# Mutations at the interface of a nanobody designed against TusA

The starting design was a 126-residue nanobody (VHH) modeled against the sulfurtransferase TusA, with all three of its CDR loops meeting a surface formed by target helices and an adjoining loop.

Target sequence: MGDATDIKPDSILDVKGLCCPMPVVKAKKAIDGLEQGQIMEIIGTDAGSKGDIPAWAKRAGHEFIGSTEENGGEVFHFFVKKG

Starting nanobody: EVQLVESGGGLVQPGGSLRLSCAASGRTDSIIFMAWYRQAPGKGRELVAGIGESGSIYYADSVKGRFTISRDNAKNTLYLQMNSLRPEDTAVYYCAALTLEPYDDSGYSYELYFYWGQGTLVTVSS

The predicted pose of the binder on its target:
């Protein structure tokens, strides 16, 4: 049983420096260009996105896979699979 | 469709307080973000405070510690409590809502729509 899974995004969206609601707005526009099952990585600096991105994904019928942080929590990486 | 109606603006002295209200009606179950924006004379419209679907809250640096945004989901009403008001807070305050709505009958297409109220004037002057 493998214990490690790498998340390999098919698309990367950079929304660092943008505040609510722009990360969600841009995420929606970007994911519309993806095929079902593809994974988008969203990179941002808005702490509110930790709640808003999963909530948007669920409402839009996508799957929120997970998130990571870097630079002591200043930069967030979100992974969403197109539903 | 969503309709937004603001109230609570007025004239207040520096250091005073006002509470703005924004009643949302229509397809309010589609709202994913609500916020207060303001526009001072001769300036662009700027985000003051916002609240996301998850309850996440944002404040512009210029209002942190003085303004409190809140939302009553049962009444579909957004509030902005403004304390320690200063002359630079003088502006028309607009309620805004962002919705995620089905684009067509397919069930697979969604679009984002922004809705705005007509604004309420806040004047902070001696």

In CDR1, Asp29 and Ile32 met target Arg59, while Phe33 lay against target Cys20 and Pro21. In CDR2, Glu53 formed a salt bridge with target Arg59, and Ser54 and Ser56 hydrogen-bonded to target Asp52. CDR3 spread hydrophobic side chains over target Pro21, Val25, Lys28, Arg59 and Ala60, and its Glu111 paired with target Lys28.

Numbering runs sequentially along each chain rather than following an antibody scheme, and residues belong to the nanobody unless assigned to the target. All structures were modeled, and the effects on binding are estimates that have not been tested experimentally.

## 1. Y58F

Y58F left predicted binding about the same, and the starting design remained the baseline. In CDR2, Tyr58 had rested against target Cys20, whereas phenylalanine lay against the neighboring Cys19. The tyrosine hydroxyl therefore appeared to contribute little.

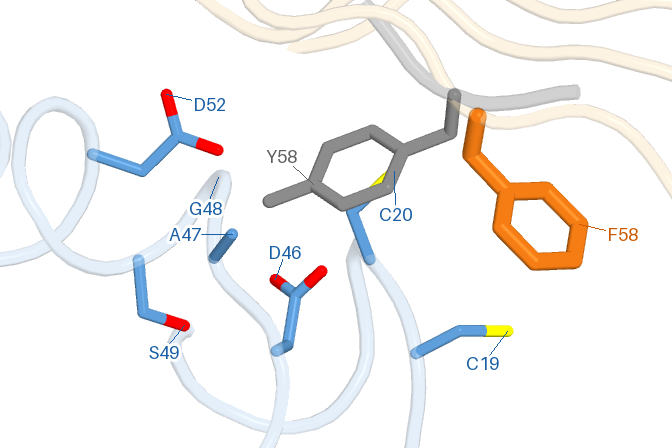
Y58F, with the old side chain in gray, the new one in orange, and target residues including Cys19, Cys20 and Asp52 in blue. Here and below, any dashes link polar atoms that lie close in one sampled model; the text counts only contacts that most of the models share.

## 2. F114R

The F114R design ranked lower and was set aside. Phe114 in CDR3 had covered target Pro21, but arginine found no stable partner. The pose shifted: Leu98 moved from target Pro21 to Val25, Leu112 reached target Met22, Ile32 left target Arg59, and Tyr110 lost its backbone hydrogen bond to target Lys28. A charged group probably suited the nonpolar proline ring poorly.

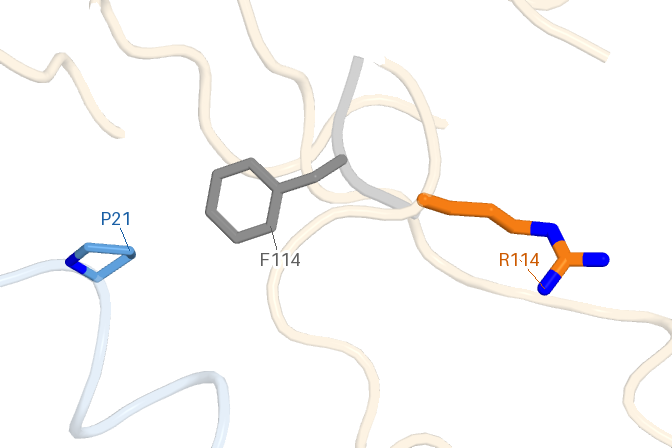
F114R beside target Pro21.

## 3. Y110L

Y110L was predicted to bind better and became the baseline. Leucine kept this CDR3 position's backbone hydrogen bond to target Lys28 and added contact with target Ala60. Elsewhere, Ser54 settled against target Asp52 and Leu100 against target Lys28. The smaller aliphatic side chain may have allowed a closer fit to the helices.

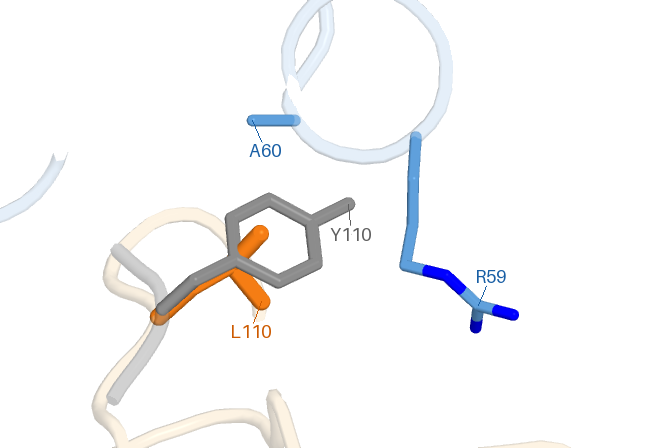
Y110L with target Arg59 and Ala60.

## 4. E111S

The predicted effect of E111S was negative, so Glu111 stayed. This CDR3 glutamate had formed a salt bridge with target Lys28 while lying near the like-charged target Asp32. Serine only grazed the lysine, suggesting that the lost attraction outweighed any relief from repulsion.

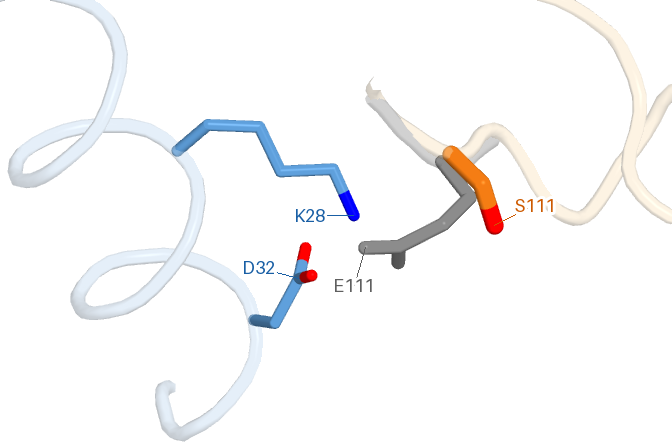
E111S with target Lys28 and Asp32.

## 5. L100G

L100G scored far below the baseline and was dropped. Leu100 in CDR3 had contacted target Lys28, Arg59 and Ala60, and with glycine the nanobody could not be placed reliably. Removing the side chain probably took away a nonpolar link between the helices and may also have loosened the loop.

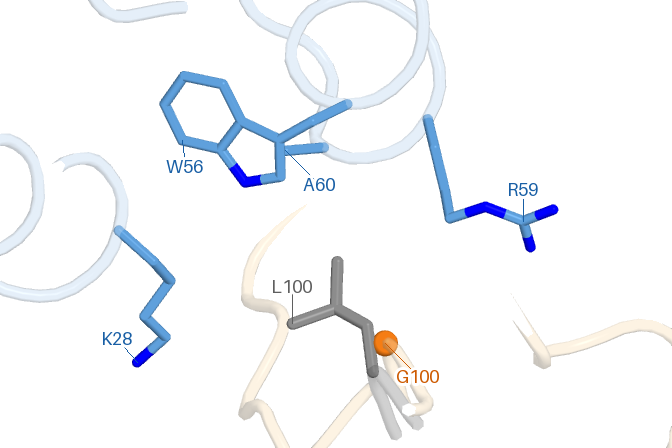
L100G among target Lys28, Trp56, Arg59 and Ala60.

## 6. G52A and F114W

Together, G52A and F114W ranked higher, and both were carried forward. Phe114 had only skimmed target Pro21 in the baseline, whereas the broader tryptophan ring lay against it. In CDR2, Ala52 remained marginal, brushing target Cys20 as well as Asp52.

Ser56 exchanged packing against target Gly48 for a hydrogen bond to its backbone, Glu53 lost contact with target Ala55, and Ser54 lost a backbone hydrogen bond to target Asp52. Better coverage of the proline was a plausible explanation, although this design alone could not separate the mutations.

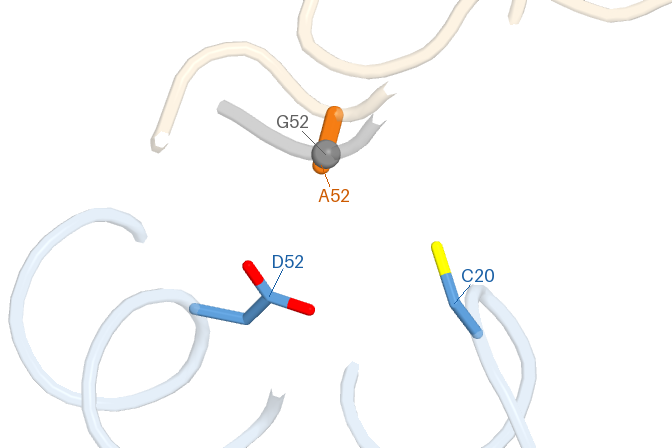
G52A near target Cys20 and Asp52.

## 7. I32F

With I32F, the nanobody was predicted to bind far worse, and the mutation was discarded. Ile32 in CDR1 had leaned on target Arg59; phenylalanine instead reached target Val24, Ala55 and Trp56. These new hydrophobic contacts did not explain the decline, though the ring may have been too bulky for the site.

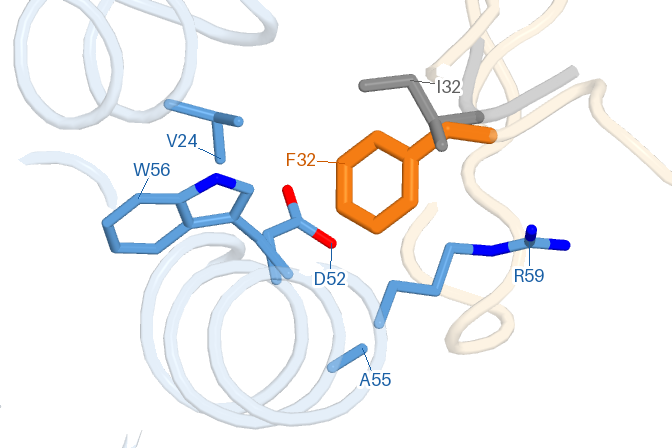
I32F with target Val24, Asp52, Ala55, Trp56 and Arg59.

## 8. S56Y and L110D

Combining S56Y with L110D had a strongly negative predicted effect, and neither was kept. Tyr56 lay against target Ala47 and Gly48 but lacked the serine's hydrogen bonds to target Gly48 and Asp52. Asp110 preserved the leucine's contacts, while Leu100 lost touch with target Lys28. The missing hydrogen bonds, a charge beside nonpolar target Ala60, or both could have been responsible.

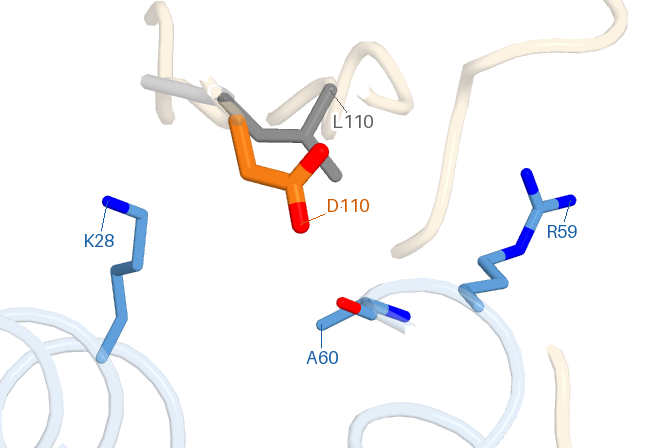
L110D with target Lys28, Arg59 and Ala60.

## 9. L100F and E111S

The design carrying L100F and E111S scored below the baseline and was not adopted. Phe100 retained the leucine's partners and added target Trp56, but Ser111 gave up the salt bridge to target Lys28, and Leu110 left target Ala60. Because E111S had been unfavorable alone, the phenylalanine's own effect remained unclear.

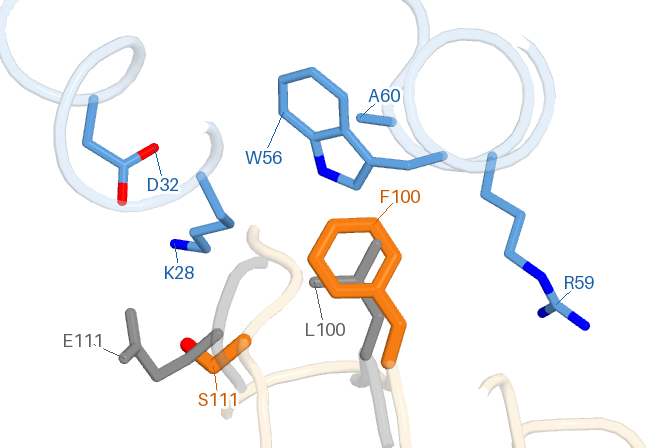
L100F and E111S with target Lys28, Asp32, Trp56, Arg59 and Ala60.

## 10. L112D

By the model, L112D made the nanobody much less likely to bind, so leucine was retained. Leu112 in CDR3 had sat against target Val25 and Lys28, and the aspartate variant had no dependable binding orientation. Despite the lysine's charge, this patch probably called for a nonpolar partner for the valine and the lysine's hydrocarbon stem.

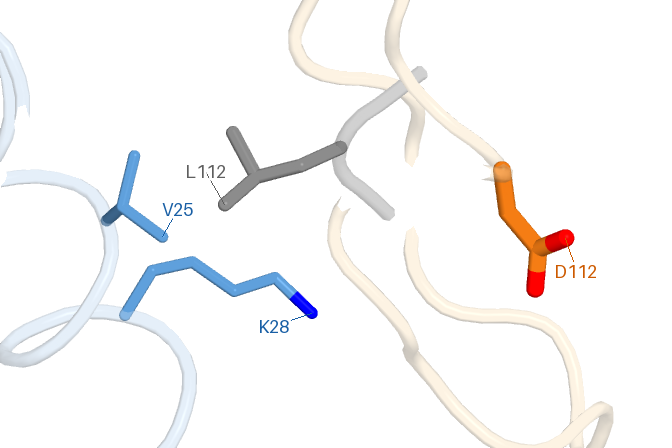
L112D, overlaid on the earlier design's pose, with target Val25 and Lys28.

## 11. A52K

A52K ranked far lower and was rejected. Where alanine had made only glancing contact, lysine pressed against target Cys20 and Asp52 and formed salt bridges with target Asp46 and Asp52. Tyr58 gained contact with target Cys20, but Ser56 lost its hydrogen bond to target Gly48. Crowding, or the cost of burying a charge, may have outweighed the new ion pairs.

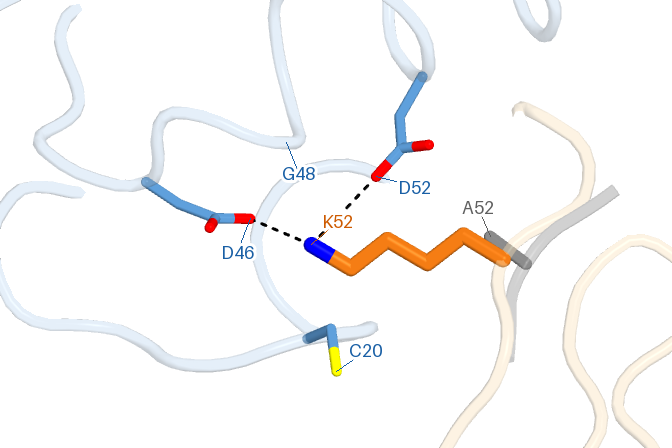
A52K among target Cys20, Asp46, Gly48 and Asp52.

## 12. L100W and E111S

Pairing L100W with E111S gave a design predicted to bind far worse, leaving the baseline unchanged. Leu100 had spanned target Lys28, Arg59 and Ala60, with Glu111 bridging to the lysine, but the variant yielded no trustworthy complex. The milder declines of the earlier E111S designs suggested that tryptophan was too large here, although it was not tried alone.

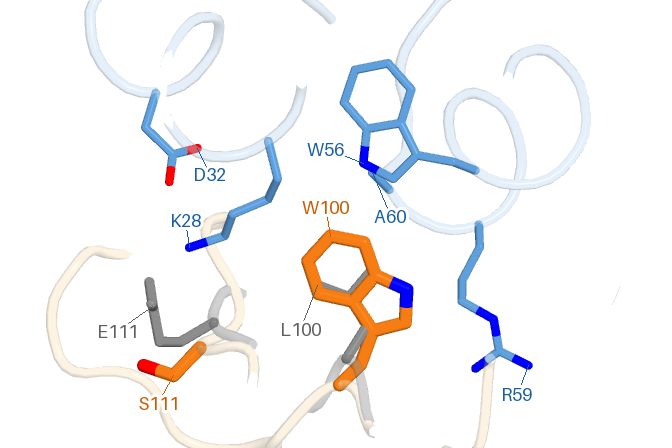
L100W and E111S with target Lys28, Asp32, Trp56, Arg59 and Ala60.

## 13. A52G

The reversion A52G scored about level with the baseline, which kept Ala52. Glycine lost the faint contact with target Cys20, and the earlier CDR2 contacts with target Gly48, Asp52 and Ala55 returned in place of the Ser56 hydrogen bond to target Gly48. Since alanine was dispensable, F114W was the likely source of the gain in design 6.

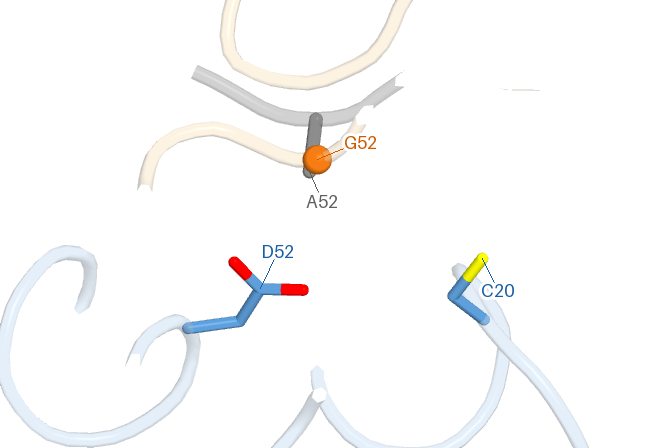
A52G near target Cys20 and Asp52.

## 14. Y58N

Y58N scored above the baseline and replaced it. Tyr58 had by then been resting against target Cys19, whereas asparagine hydrogen-bonded to the backbone of target Cys20. Ser56 also regained close contact with target Gly48. A short amide apparently matched the loop's available backbone better than an aromatic ring did.

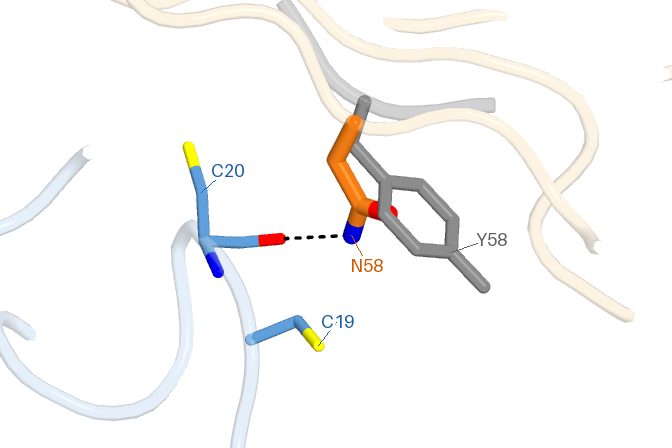
Y58N beside target Cys19 and Cys20.

## 15. L100T

The predicted effect of L100T was large and negative, and Leu100 stayed. Of the leucine's contacts with target Lys28, Arg59 and Ala60, threonine kept just a trace of that with the arginine. Leu110 also lost target Ala60. Threonine was probably too short and polar to fill the space, consistent with the glycine result.

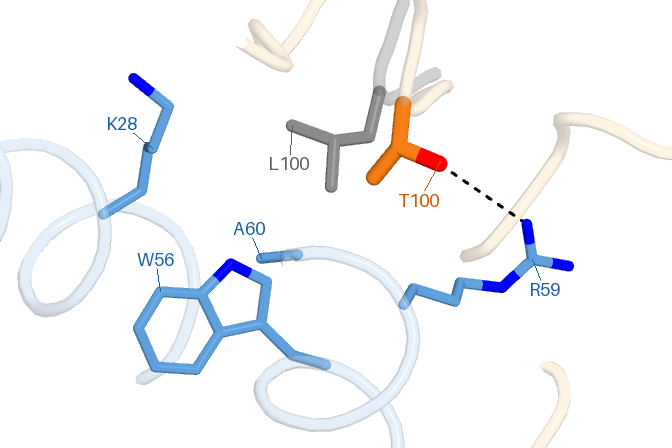
L100T among target Lys28, Trp56, Arg59 and Ala60.

## 16. N58D

N58D was less likely to bind, by the model, and was not carried forward. Aspartate touched target Cys19 but lost the hydrogen bond to the target Cys20 backbone. Although similar in shape to asparagine, it has no side-chain hydrogen-bond donor, which, together with its charge, could account for the decline.

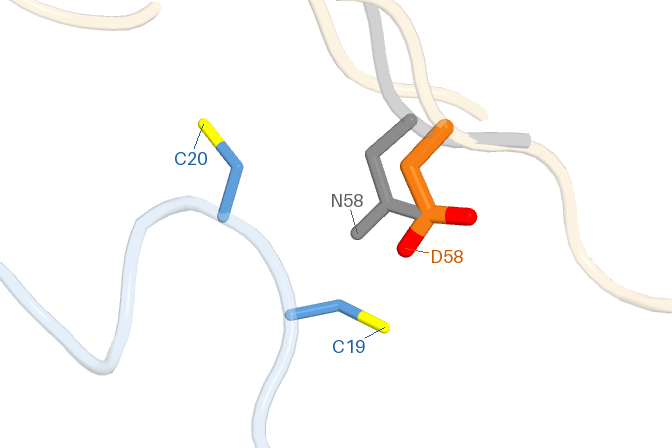
N58D beside target Cys19 and Cys20.

## 17. F33K and E111F

F33K and E111F together ranked far below the baseline, and both were dropped. Phe33 had covered target Cys20 and Pro21, and Glu111 had paired with target Lys28; the variant's placement was uncertain. It put a charge at a nonpolar contact and removed one from a salt bridge, so either mutation could have contributed.

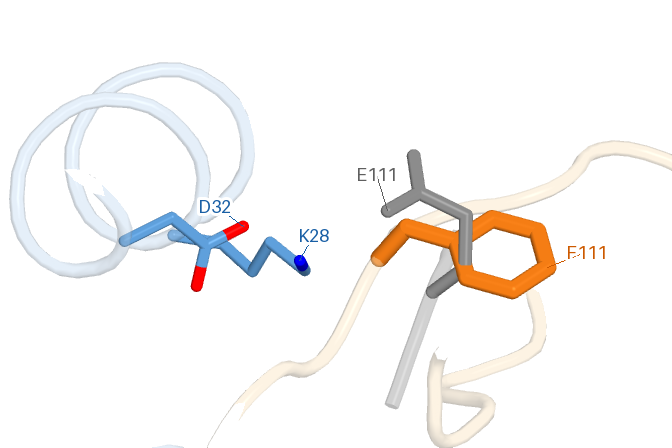
E111F, overlaid on the earlier design's pose, with target Lys28 and Asp32.

## 18. L112I

L112I was predicted to bind worse, and the baseline stood. Isoleucine met target Val25 and Lys28 just as leucine had, so the contacts offered no explanation. Branching closer to the backbone may have fitted less well.

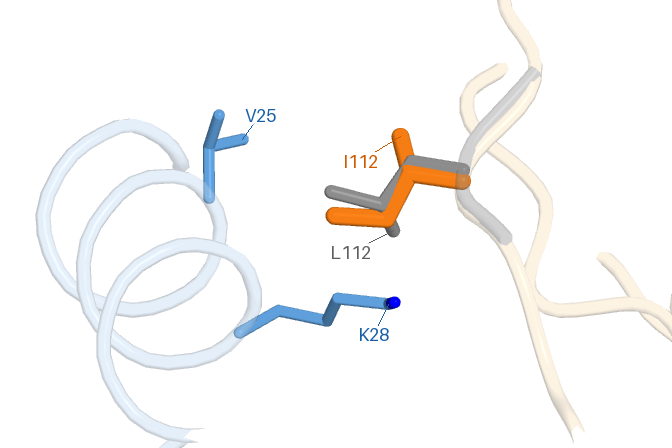
L112I with target Val25 and Lys28.

## The final design and what the predictions favor

Design 14 was the best overall, carrying G52A, Y58N, Y110L and F114W. It ranked far higher than the starting design, and its interface was predicted with confidence.

Final nanobody: EVQLVESGGGLVQPGGSLRLSCAASGRTDSIIFMAWYRQAPGKGRELVAGIAESGSINYADSVKGRFTISRDNAKNTLYLQMNSLRPEDTAVYYCAALTLEPYDDSGYSLELYWYWGQGTLVTVSS

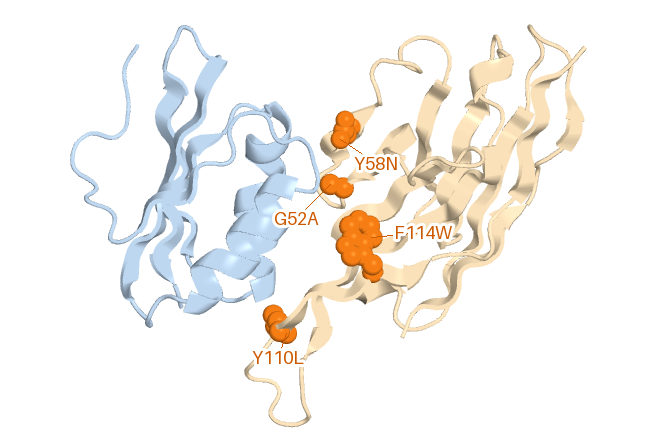
The final complex, with TusA in pale blue, the nanobody in pale orange, and side chains that differ from the start as orange spheres.

Along the target helices, the predictions favored medium-sized hydrophobic side chains: Leu100 across target Lys28, Arg59 and Ala60, Leu110 beside target Ala60, Leu112 against target Val25 and Lys28, and Ile32 against target Arg59. Around target Pro21 they favored a broad nonpolar cover, supplied by Trp114 alongside Phe33 and Leu98.

The favored polar partners were Glu111 for target Lys28 and a neutral amide, Asn58, for the target Cys20 backbone. Small hydroxyl side chains at Ser54 and Ser56 engaged target Asp52, while the Asp29 backbone and Glu53 held target Arg59, though none of these residues was mutated alone. Binder position 52 did about equally well with glycine or alanine.

The predictions argued against charge at binder positions 52, 58, 112 and 114, a phenylalanine at 32, a shorter side chain at 100, and loss of the Glu111 salt bridge. Extra contacts from larger residues did not ensure better predicted binding, and this surface appeared to favor side chains matched to it in size and shape as well as chemistry.